The target is a DUF370 domain-containing protein from Ammonifex. Its binding site combines largely hydrophobic β-strands with helices that carry both nonpolar and charged side chains.

Target sequence: MLVHLGGDVTVHKKEIVAILNSEVGEAPSTKEFLRAMRDEGRLINLAGESKRRSIVITSDKVYITYLSCSALKRRAENLLLED

Starting design, a 94-residue minibinder: NETVTAVFAGGEPSSASLADANGEPLATLFRGRDVGGYTPRVTRDDATRTVTVELYRREGDRLVLLFAFEEAIKSPEMEASVDRFMDILRRMAQ

In silico complex, binder last:
């Protein structure tokens, strides 16, 4: 039921809206979205000094993580199939 | 070779993923009960030969942009992959 996003953070699988590659985050429109989330206090950086690999958008917050899109995709999709 | 993949539950897509030419996922979207409907928008700019893919979520009376990305239109194959991705997203938004 829970998906680990990095650090000590987990979210319920049904809260996940999108998992984006960090390269997608470099697009101007996506940067504007991330900036708005940060300004609202909804952007959480779990990567720290590590390479930022993925952006996870949930119903509440947006997380930047060091985990790969492939790993996160697999975790979230497996849980959906099992409902 | 699988630029677009999707997972189905009960005959409806529960997730959809777009990958680059190397198979690396670029974006994966999920149908979640806590997320309202998605509103996809595709805009083409002939002057720059790019396509912009945007996804919004309805929150009350407004649409909130969830993400966007731009791709150079390098081939009909890439354009077709984006079109397929958007078709799946529209089905998820029902």
């Amino acid at each position: 039921m829970l998906v680990h996003l990095g650090g000590d953070v987990t979210v319920h699988k049904k809260e996940i809206v999108a998992i984006l590659n960090s390269e997608v985050g470099e697009a101007p429109s996506t940067k504007e979205f991330l900036r708005a989330m940060r300004d609202e206090g909804r952007l959480i950086n779990l990567a720290g000094e590590s390479k930022r690999r993925s952006i996870v958008i949930t119903s509440d917050k947006v997380y930047i993580t060091y985990l790969s899109c492939s790993a996160l995709k697999r975790r979230a999709e497996n849980l959906l199939l099992e409902d | 070779n699988e630029t677009v993949t999707a997972v189905f539950a009960g005959g409806e897509p529960s997730s959809a993923s777009l990958a680059d030419a190397n198979g690396e996922p670029l974006a994966t979207l999920f149908r979640g009960r806590d997320v309202g409907g998605y509103t996809p928008r595709v805009t083409r700019d002939d002057a720059t030969r790019t396509v912009t893919v945007e996804l919004y979520r309805r929150e009350g009376d407004r649409l909130v942009l969830l993400f966007a990305f731009e791709e150079a239109i390098k081939s009909p194959e890439m354009e077709a992959s984006v079109d397929r991705f958007m078709d799946i997203l529209r089905r998820m938004a029902q």

Nothing here has been assayed: all structures and effects on binding are model predictions.

In the starting complex, Leu26, Thr28 and Phe30 of the binder's third strand form backbone hydrogen bonds with target Asn21, Ile19 and Val17, respectively. The binder's sixth strand lies against target Leu20, Val24, Ser29 and Thr30. Each variant is made from, and compared with, the current lead, initially the starting design. All substitutions are in the binder.

## Variant 1

The loop substitutions Pro25→Ile and Val35→Arg are together predicted to be advantageous. Ile25 keeps proline's backbone hydrogen bond to target Asn21 and its contact with target Cys69, and also reaches target Ser70. Arg35 gives up valine's contact with target Val17 without finding a stable partner. Wider packing by isoleucine may explain the gain, but neither substitution is tested alone. Both are carried forward.

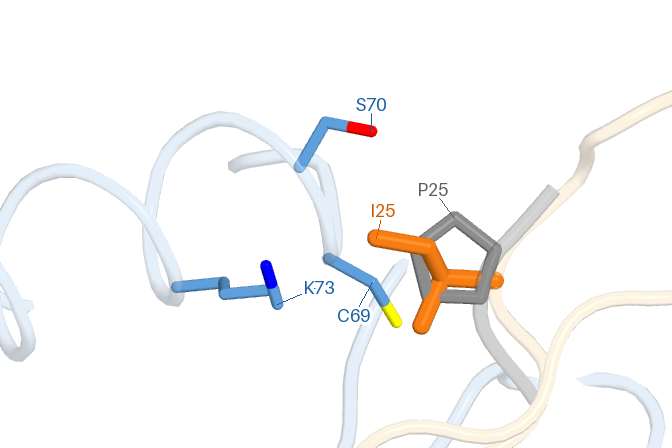
Pro25→Ile near target Cys69, Ser70 and Lys73, with the old side chain gray, the new one orange and target residues blue. In every panel, a dashed line is a polar contact in that particular model; the text goes by what most predictions agree on, which may be fewer bonds.

## Variant 2

Ala27→Phe, in the third strand, underperforms in silico. Alanine only grazes target Ile19 and Leu20, whereas phenylalanine rests against that leucine. Elsewhere, binder Leu66 gains contact with target Ile57 and binder Arg33 loses target Lys14. The ring may be too bulky to fit beside the paired strands without shifting them.

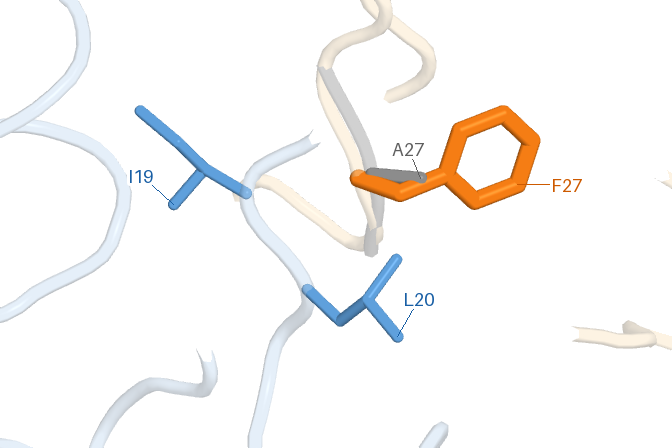
Ala27→Phe beside target Ile19 and Leu20.

## Variant 3

Arg33→Tyr gives a poorer predicted binder. The loop arginine lies against target Lys14, while tyrosine merely brushes target Val17. Binder Tyr38 and Phe67 gain packing, and the backbone hydrogen bond to target Thr30 passes from binder Ala68 to Leu66, suggesting a less favorable seating of the binder.

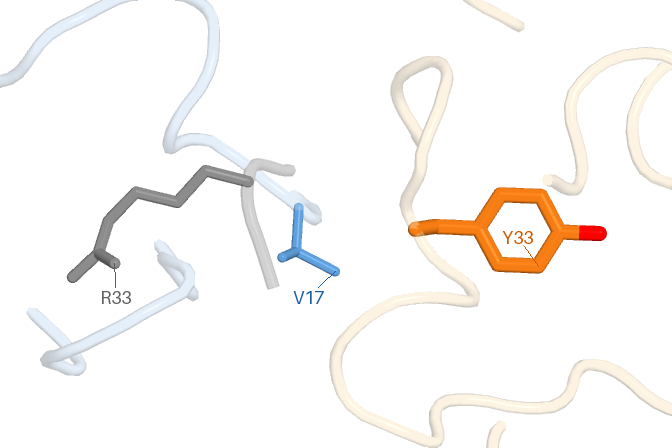
Arg33→Tyr near target Val17, with the old binder superimposed on the new pose.

## Variant 4

Ala27→Val is predicted to be tolerated, and the current lead stands. Valine turns alanine's glancing approach to target Leu20 into a packing contact. It apparently fits better than phenylalanine, but the added hydrophobic contact brings no evident benefit.

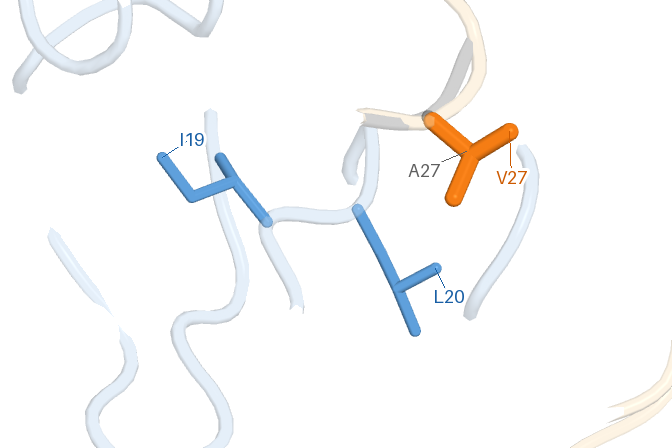
Ala27→Val beside target Ile19 and Leu20.

## Variant 5

With Ala27→Tyr, the design is expected to be a much weaker binder. Tyrosine meets target Leu20 just as valine and phenylalanine do, so that contact does not explain the difference. Aromatic bulk, compounded by a hydroxyl in nonpolar surroundings, is a plausible cause.

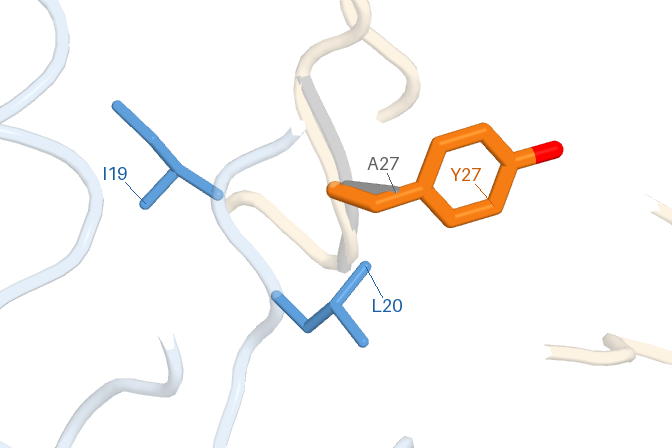
Ala27→Tyr beside target Ile19 and Leu20.

## Variant 6

Ala68→Ser, in the sixth strand, is predicted to be damaging. Serine keeps the backbone hydrogen bond to target Thr30 and adds a hydrogen bond to target Ser29, while binder Arg33 loses target Lys14. A new hydrogen bond may not repay the cost of taking its partners out of water.

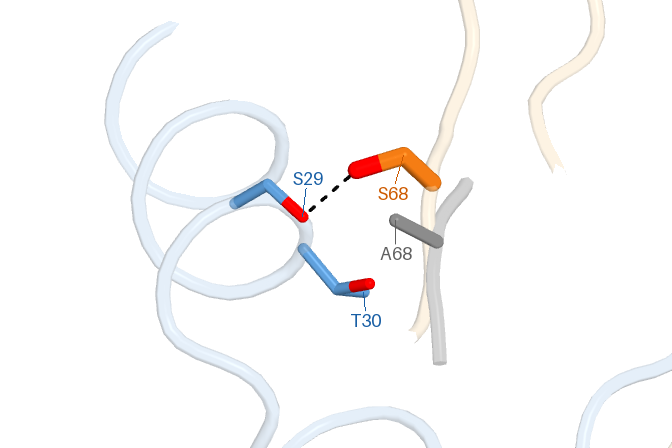
Ala68→Ser with target Ser29 and Thr30.

## Variant 7

Pro13→Glu outperforms the current lead in silico and is kept. Neither residue at this loop position contacts the target steadily. In another binder loop, Asp34 and Arg35 replace Arg33 against target Lys14, and Arg35 forms a hydrogen bond to the backbone of target Lys13. The benefit seems indirect: removing proline may relax the backbone, or the negative charge may complement these lysines.

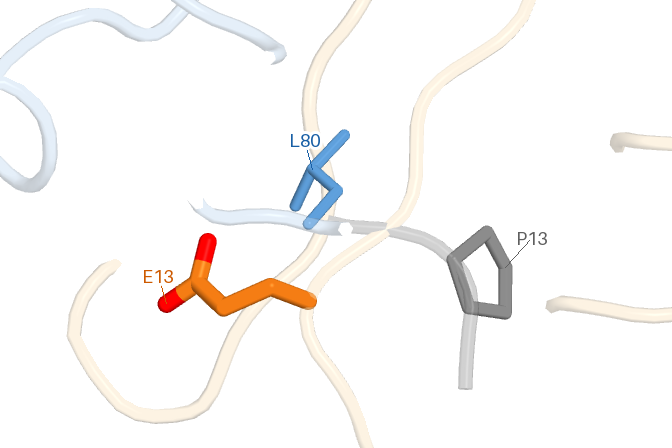
Pro13→Glu and target Leu80, with the old binder superimposed on the new pose.

## Variant 8

Val7→Thr combined with Ala68→Ser performs comparably in silico, and neither is retained. Loop position 7 has no stable target contact in either the current lead or the variant. Position 68 makes backbone hydrogen bonds to target Ser29 and Thr30 with either side chain. A salt bridge appears between binder Glu13 and target Lys13. Serine's earlier penalty is not evident, but the changed lead and the accompanying threonine cannot be separated as causes.

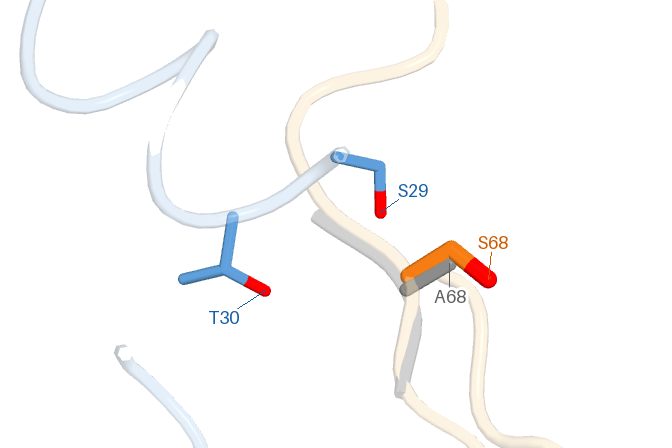
Ala68→Ser beside target Ser29 and Thr30.

## Variant 9

Phe8→Leu yields a better predicted binder, which becomes the current lead. The loop phenylalanine has no lasting target contact, and leucine only skims target Val17. Binder Phe67 also loses contact with target Ala18. These changes do not explain the gain, though the smaller side chain may let the loop settle more comfortably.

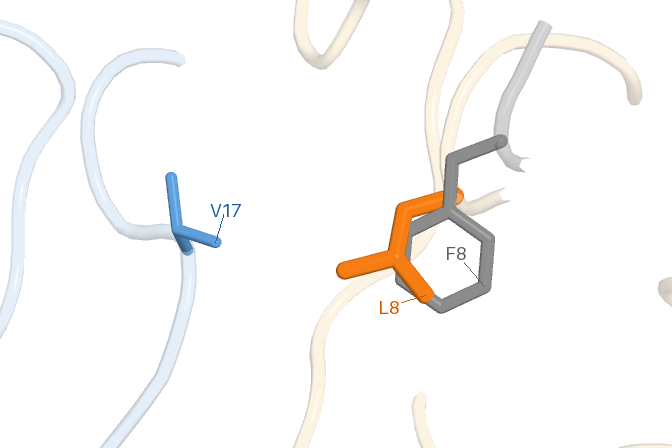
Phe8→Leu near target Val17.

## Variant 10

Glu24→Asp is predicted to be neutral and is not adopted. Neither acid engages the target consistently, so shortening this loop side chain while keeping its charge probably leaves the interface undisturbed.

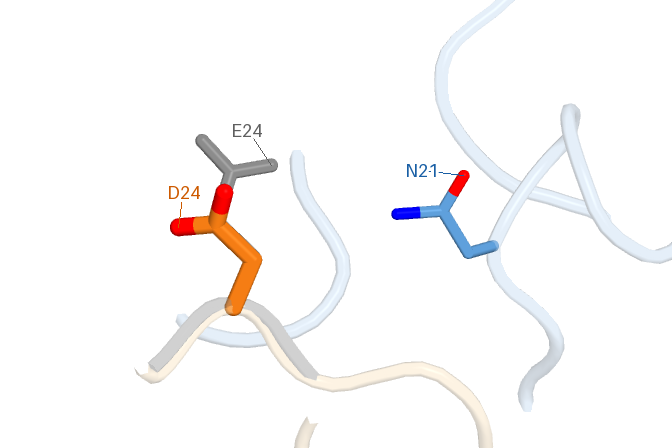
Glu24→Asp near target Asn21.

## Variant 11

Leu29→Ala underperforms in silico. Both residues make only marginal contact with target Val17 and Ala18, and binder Ser17 gains contact with target Lys73, so the contacts offer no clear explanation. Leucine may help support the binder's third strand, a conformation that alanine favors less.

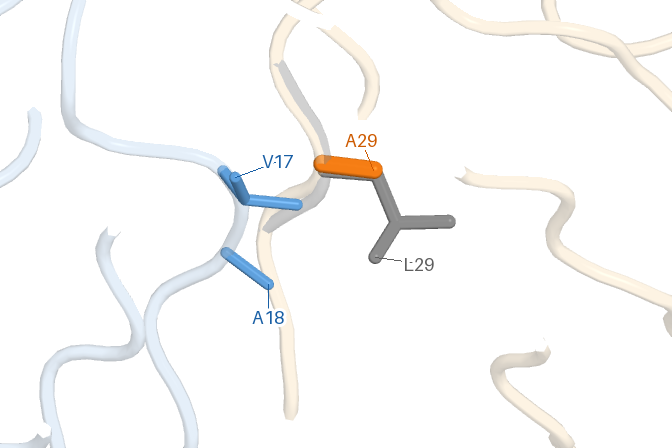
Leu29→Ala with target Val17 and Ala18.

## Variant 12

The Leu66→Asn variant is expected to be a weaker binder. This sixth-strand position still touches target Phe33, but a polar amide is probably a poorer partner for the aromatic ring than leucine is. At target Lys14, binder Arg35 gains a hydrogen bond to the backbone while binder Asp34 loses contact.

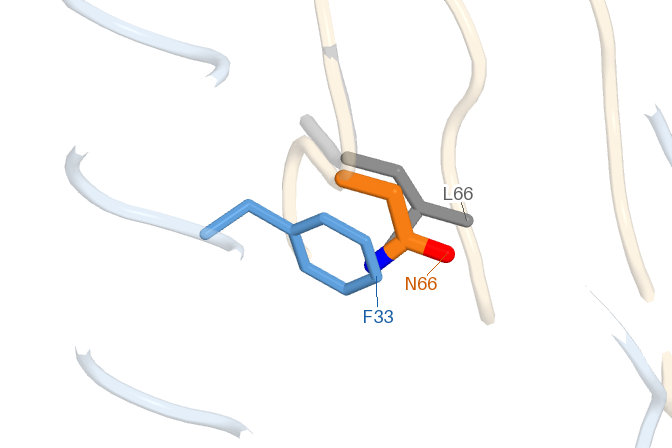
Leu66→Asn against target Phe33.

## Variant 13

Leu66→Trp is predicted to be tolerated but does not displace the current lead. Tryptophan keeps the contact with target Phe33 and extends to target Ile57, and binder Phe67 regains target Ala18. Binder Arg57, however, comes close to target Arg42, and their repulsion may offset the added packing.

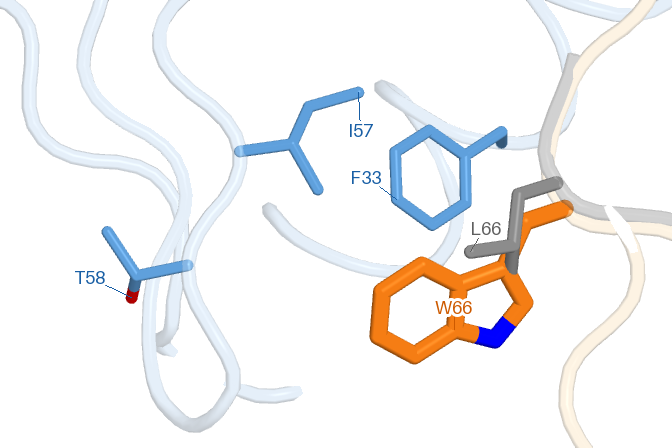
Leu66→Trp with target Phe33, Ile57 and Thr58.

## Variant 14

Ala27→Arg with Leu66→Glu is predicted to be severely damaging. The binder can no longer be placed reliably on the target, so its new contacts are unknown. Both substitutions put charge where the current lead faces hydrophobic residues: target Ile19 and Leu20 at position 27, and target Phe33 at position 66. Either or both could be responsible.

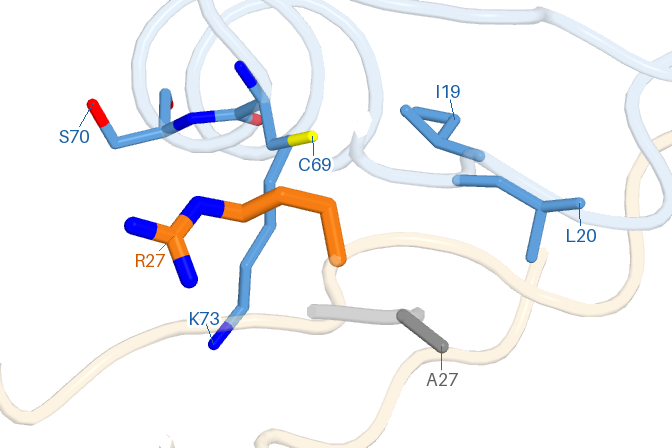
Ala27→Arg overlaid on the earlier design's pose, with target Ile19, Leu20, Cys69, Ser70 and Lys73.

## Variant 15

Ser15→Gly with Ala27→Lys gives a far poorer predicted binder, whose binding geometry is also uncertain. Glycine removes the serine that hydrogen-bonds to target Glu77 and may loosen the second strand. Lysine brings length and charge toward target Ile19 and Leu20. The result fits the pattern for large residues at position 27, but does not isolate that substitution.

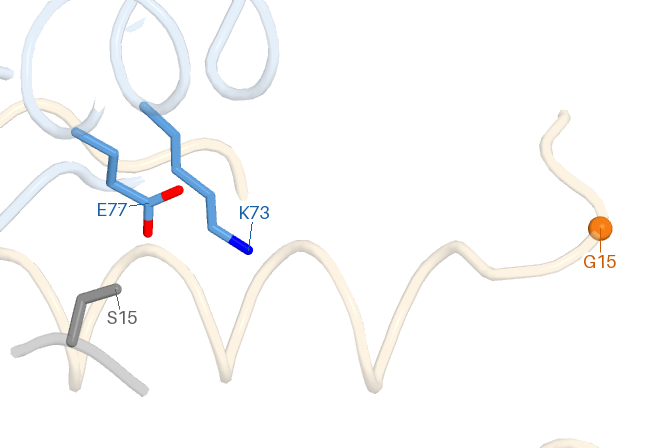
Ser15→Gly overlaid on the earlier design's pose, with target Lys73 and Glu77.

## Variant 16

Leu65→Gln leaves predicted binding about the same and is not kept. Glutamine replaces a faint contact between this sixth-strand position and target Ser29 with a hydrogen bond, while binder Arg57 approaches target Arg42. Desolvation or charge repulsion may cancel any benefit.

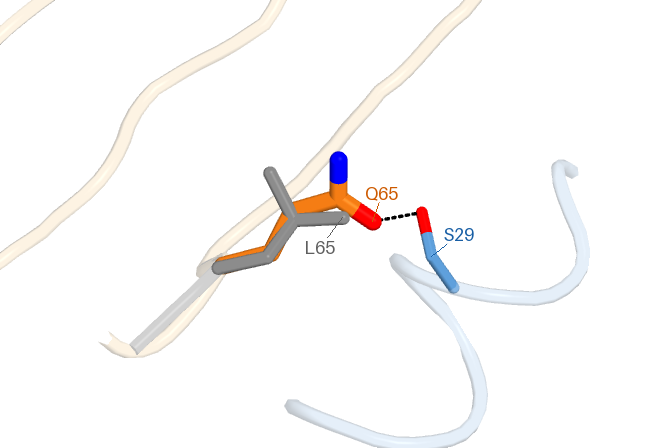
Leu65→Gln beside target Ser29.

## Variant 17

Thr28→Glu roughly matches the current lead in silico, and threonine stays. Glutamate preserves the backbone pairing with target Ile19 and the packing against target Lys73, adding a salt bridge to that lysine. Binder Ser15 meanwhile loses its hydrogen bond to target Glu77, so one polar interaction may simply be traded for another.

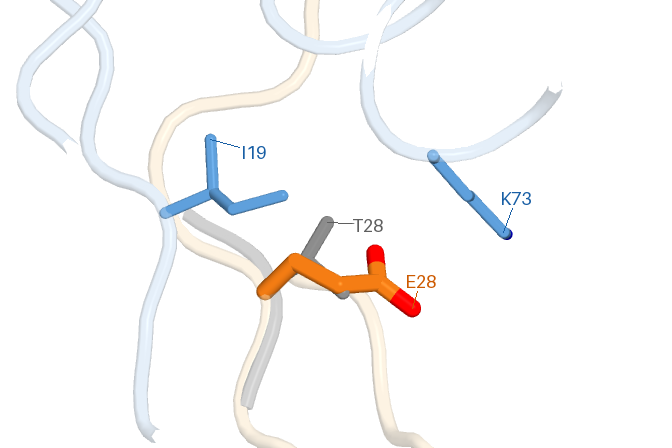
Thr28→Glu with target Ile19 and Lys73.

## Variant 18

Leu66→Ile is predicted to be tolerated and is not carried forward. Like tryptophan, isoleucine retains contact with target Phe33 and adds target Ile57. Taken with the asparagine result, this suggests that hydrophobic character matters more here than size or shape.

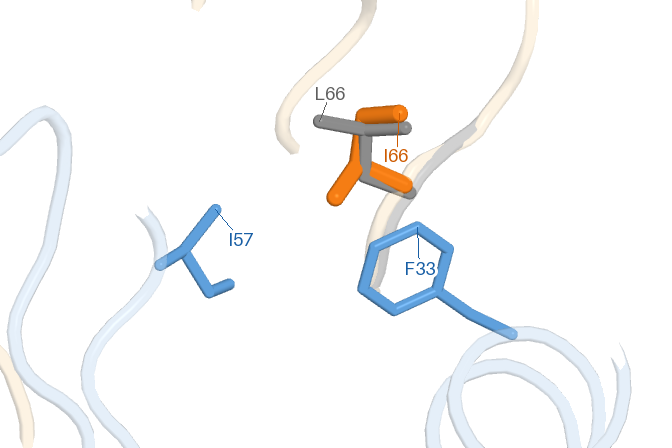
Leu66→Ile against target Phe33 and Ile57.

## Final design and target preferences

The best design overall is variant 9, which carries Phe8→Leu, Pro13→Glu, Pro25→Ile and Val35→Arg. It is expected to be a much stronger binder than the starting design, and its interface is modelled with confidence.

Final sequence: NETVTAVLAGGEESSASLADANGEILATLFRGRDRGGYTPRVTRDDATRTVTVELYRREGDRLVLLFAFEEAIKSPEMEASVDRFMDILRRMAQ

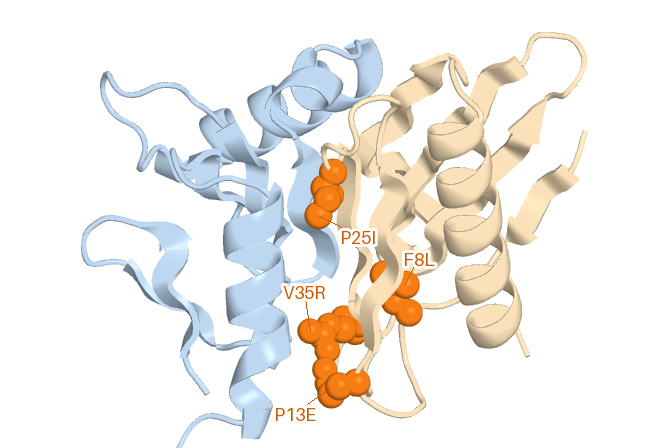
The final complex, with the target pale blue, the binder pale orange and side chains that differ from the start shown as orange spheres.

The predictions favor a binder whose positions 26, 28 and 30 pair through the backbone with target Asn21, Ile19 and Val17, flanked by hydrophobic side chains. Binder Phe30 covers target Ile16, Val17, Ile19 and Ala76, and binder Phe67 meets target Leu20, Thr30 and Ile57. Binder Leu26 and Phe69 share target Val24, while position 66 suits a nonpolar partner for target Phe33. Hydrogen bonds link binder Ser15 and Ser17 to target Glu77 and Lys73, and the backbone of binder Ala68 to target Ser29 and Thr30.

In the binder's loops, the predictions favor Leu8 and Glu13, apparently for indirect reasons, and the combination of Ile25, against target Cys69 and Ser70, with Arg35, which bonds to the backbone of target Lys13 and Ile16. They favor keeping position 27 small and nonpolar, as alanine or valine. They disfavor aromatic residues there, and probably long charged ones, along with alanine at 29, tyrosine at 33 and asparagine at 66. Extra polar contacts from positions 28, 65 and 68 bring no predicted advantage.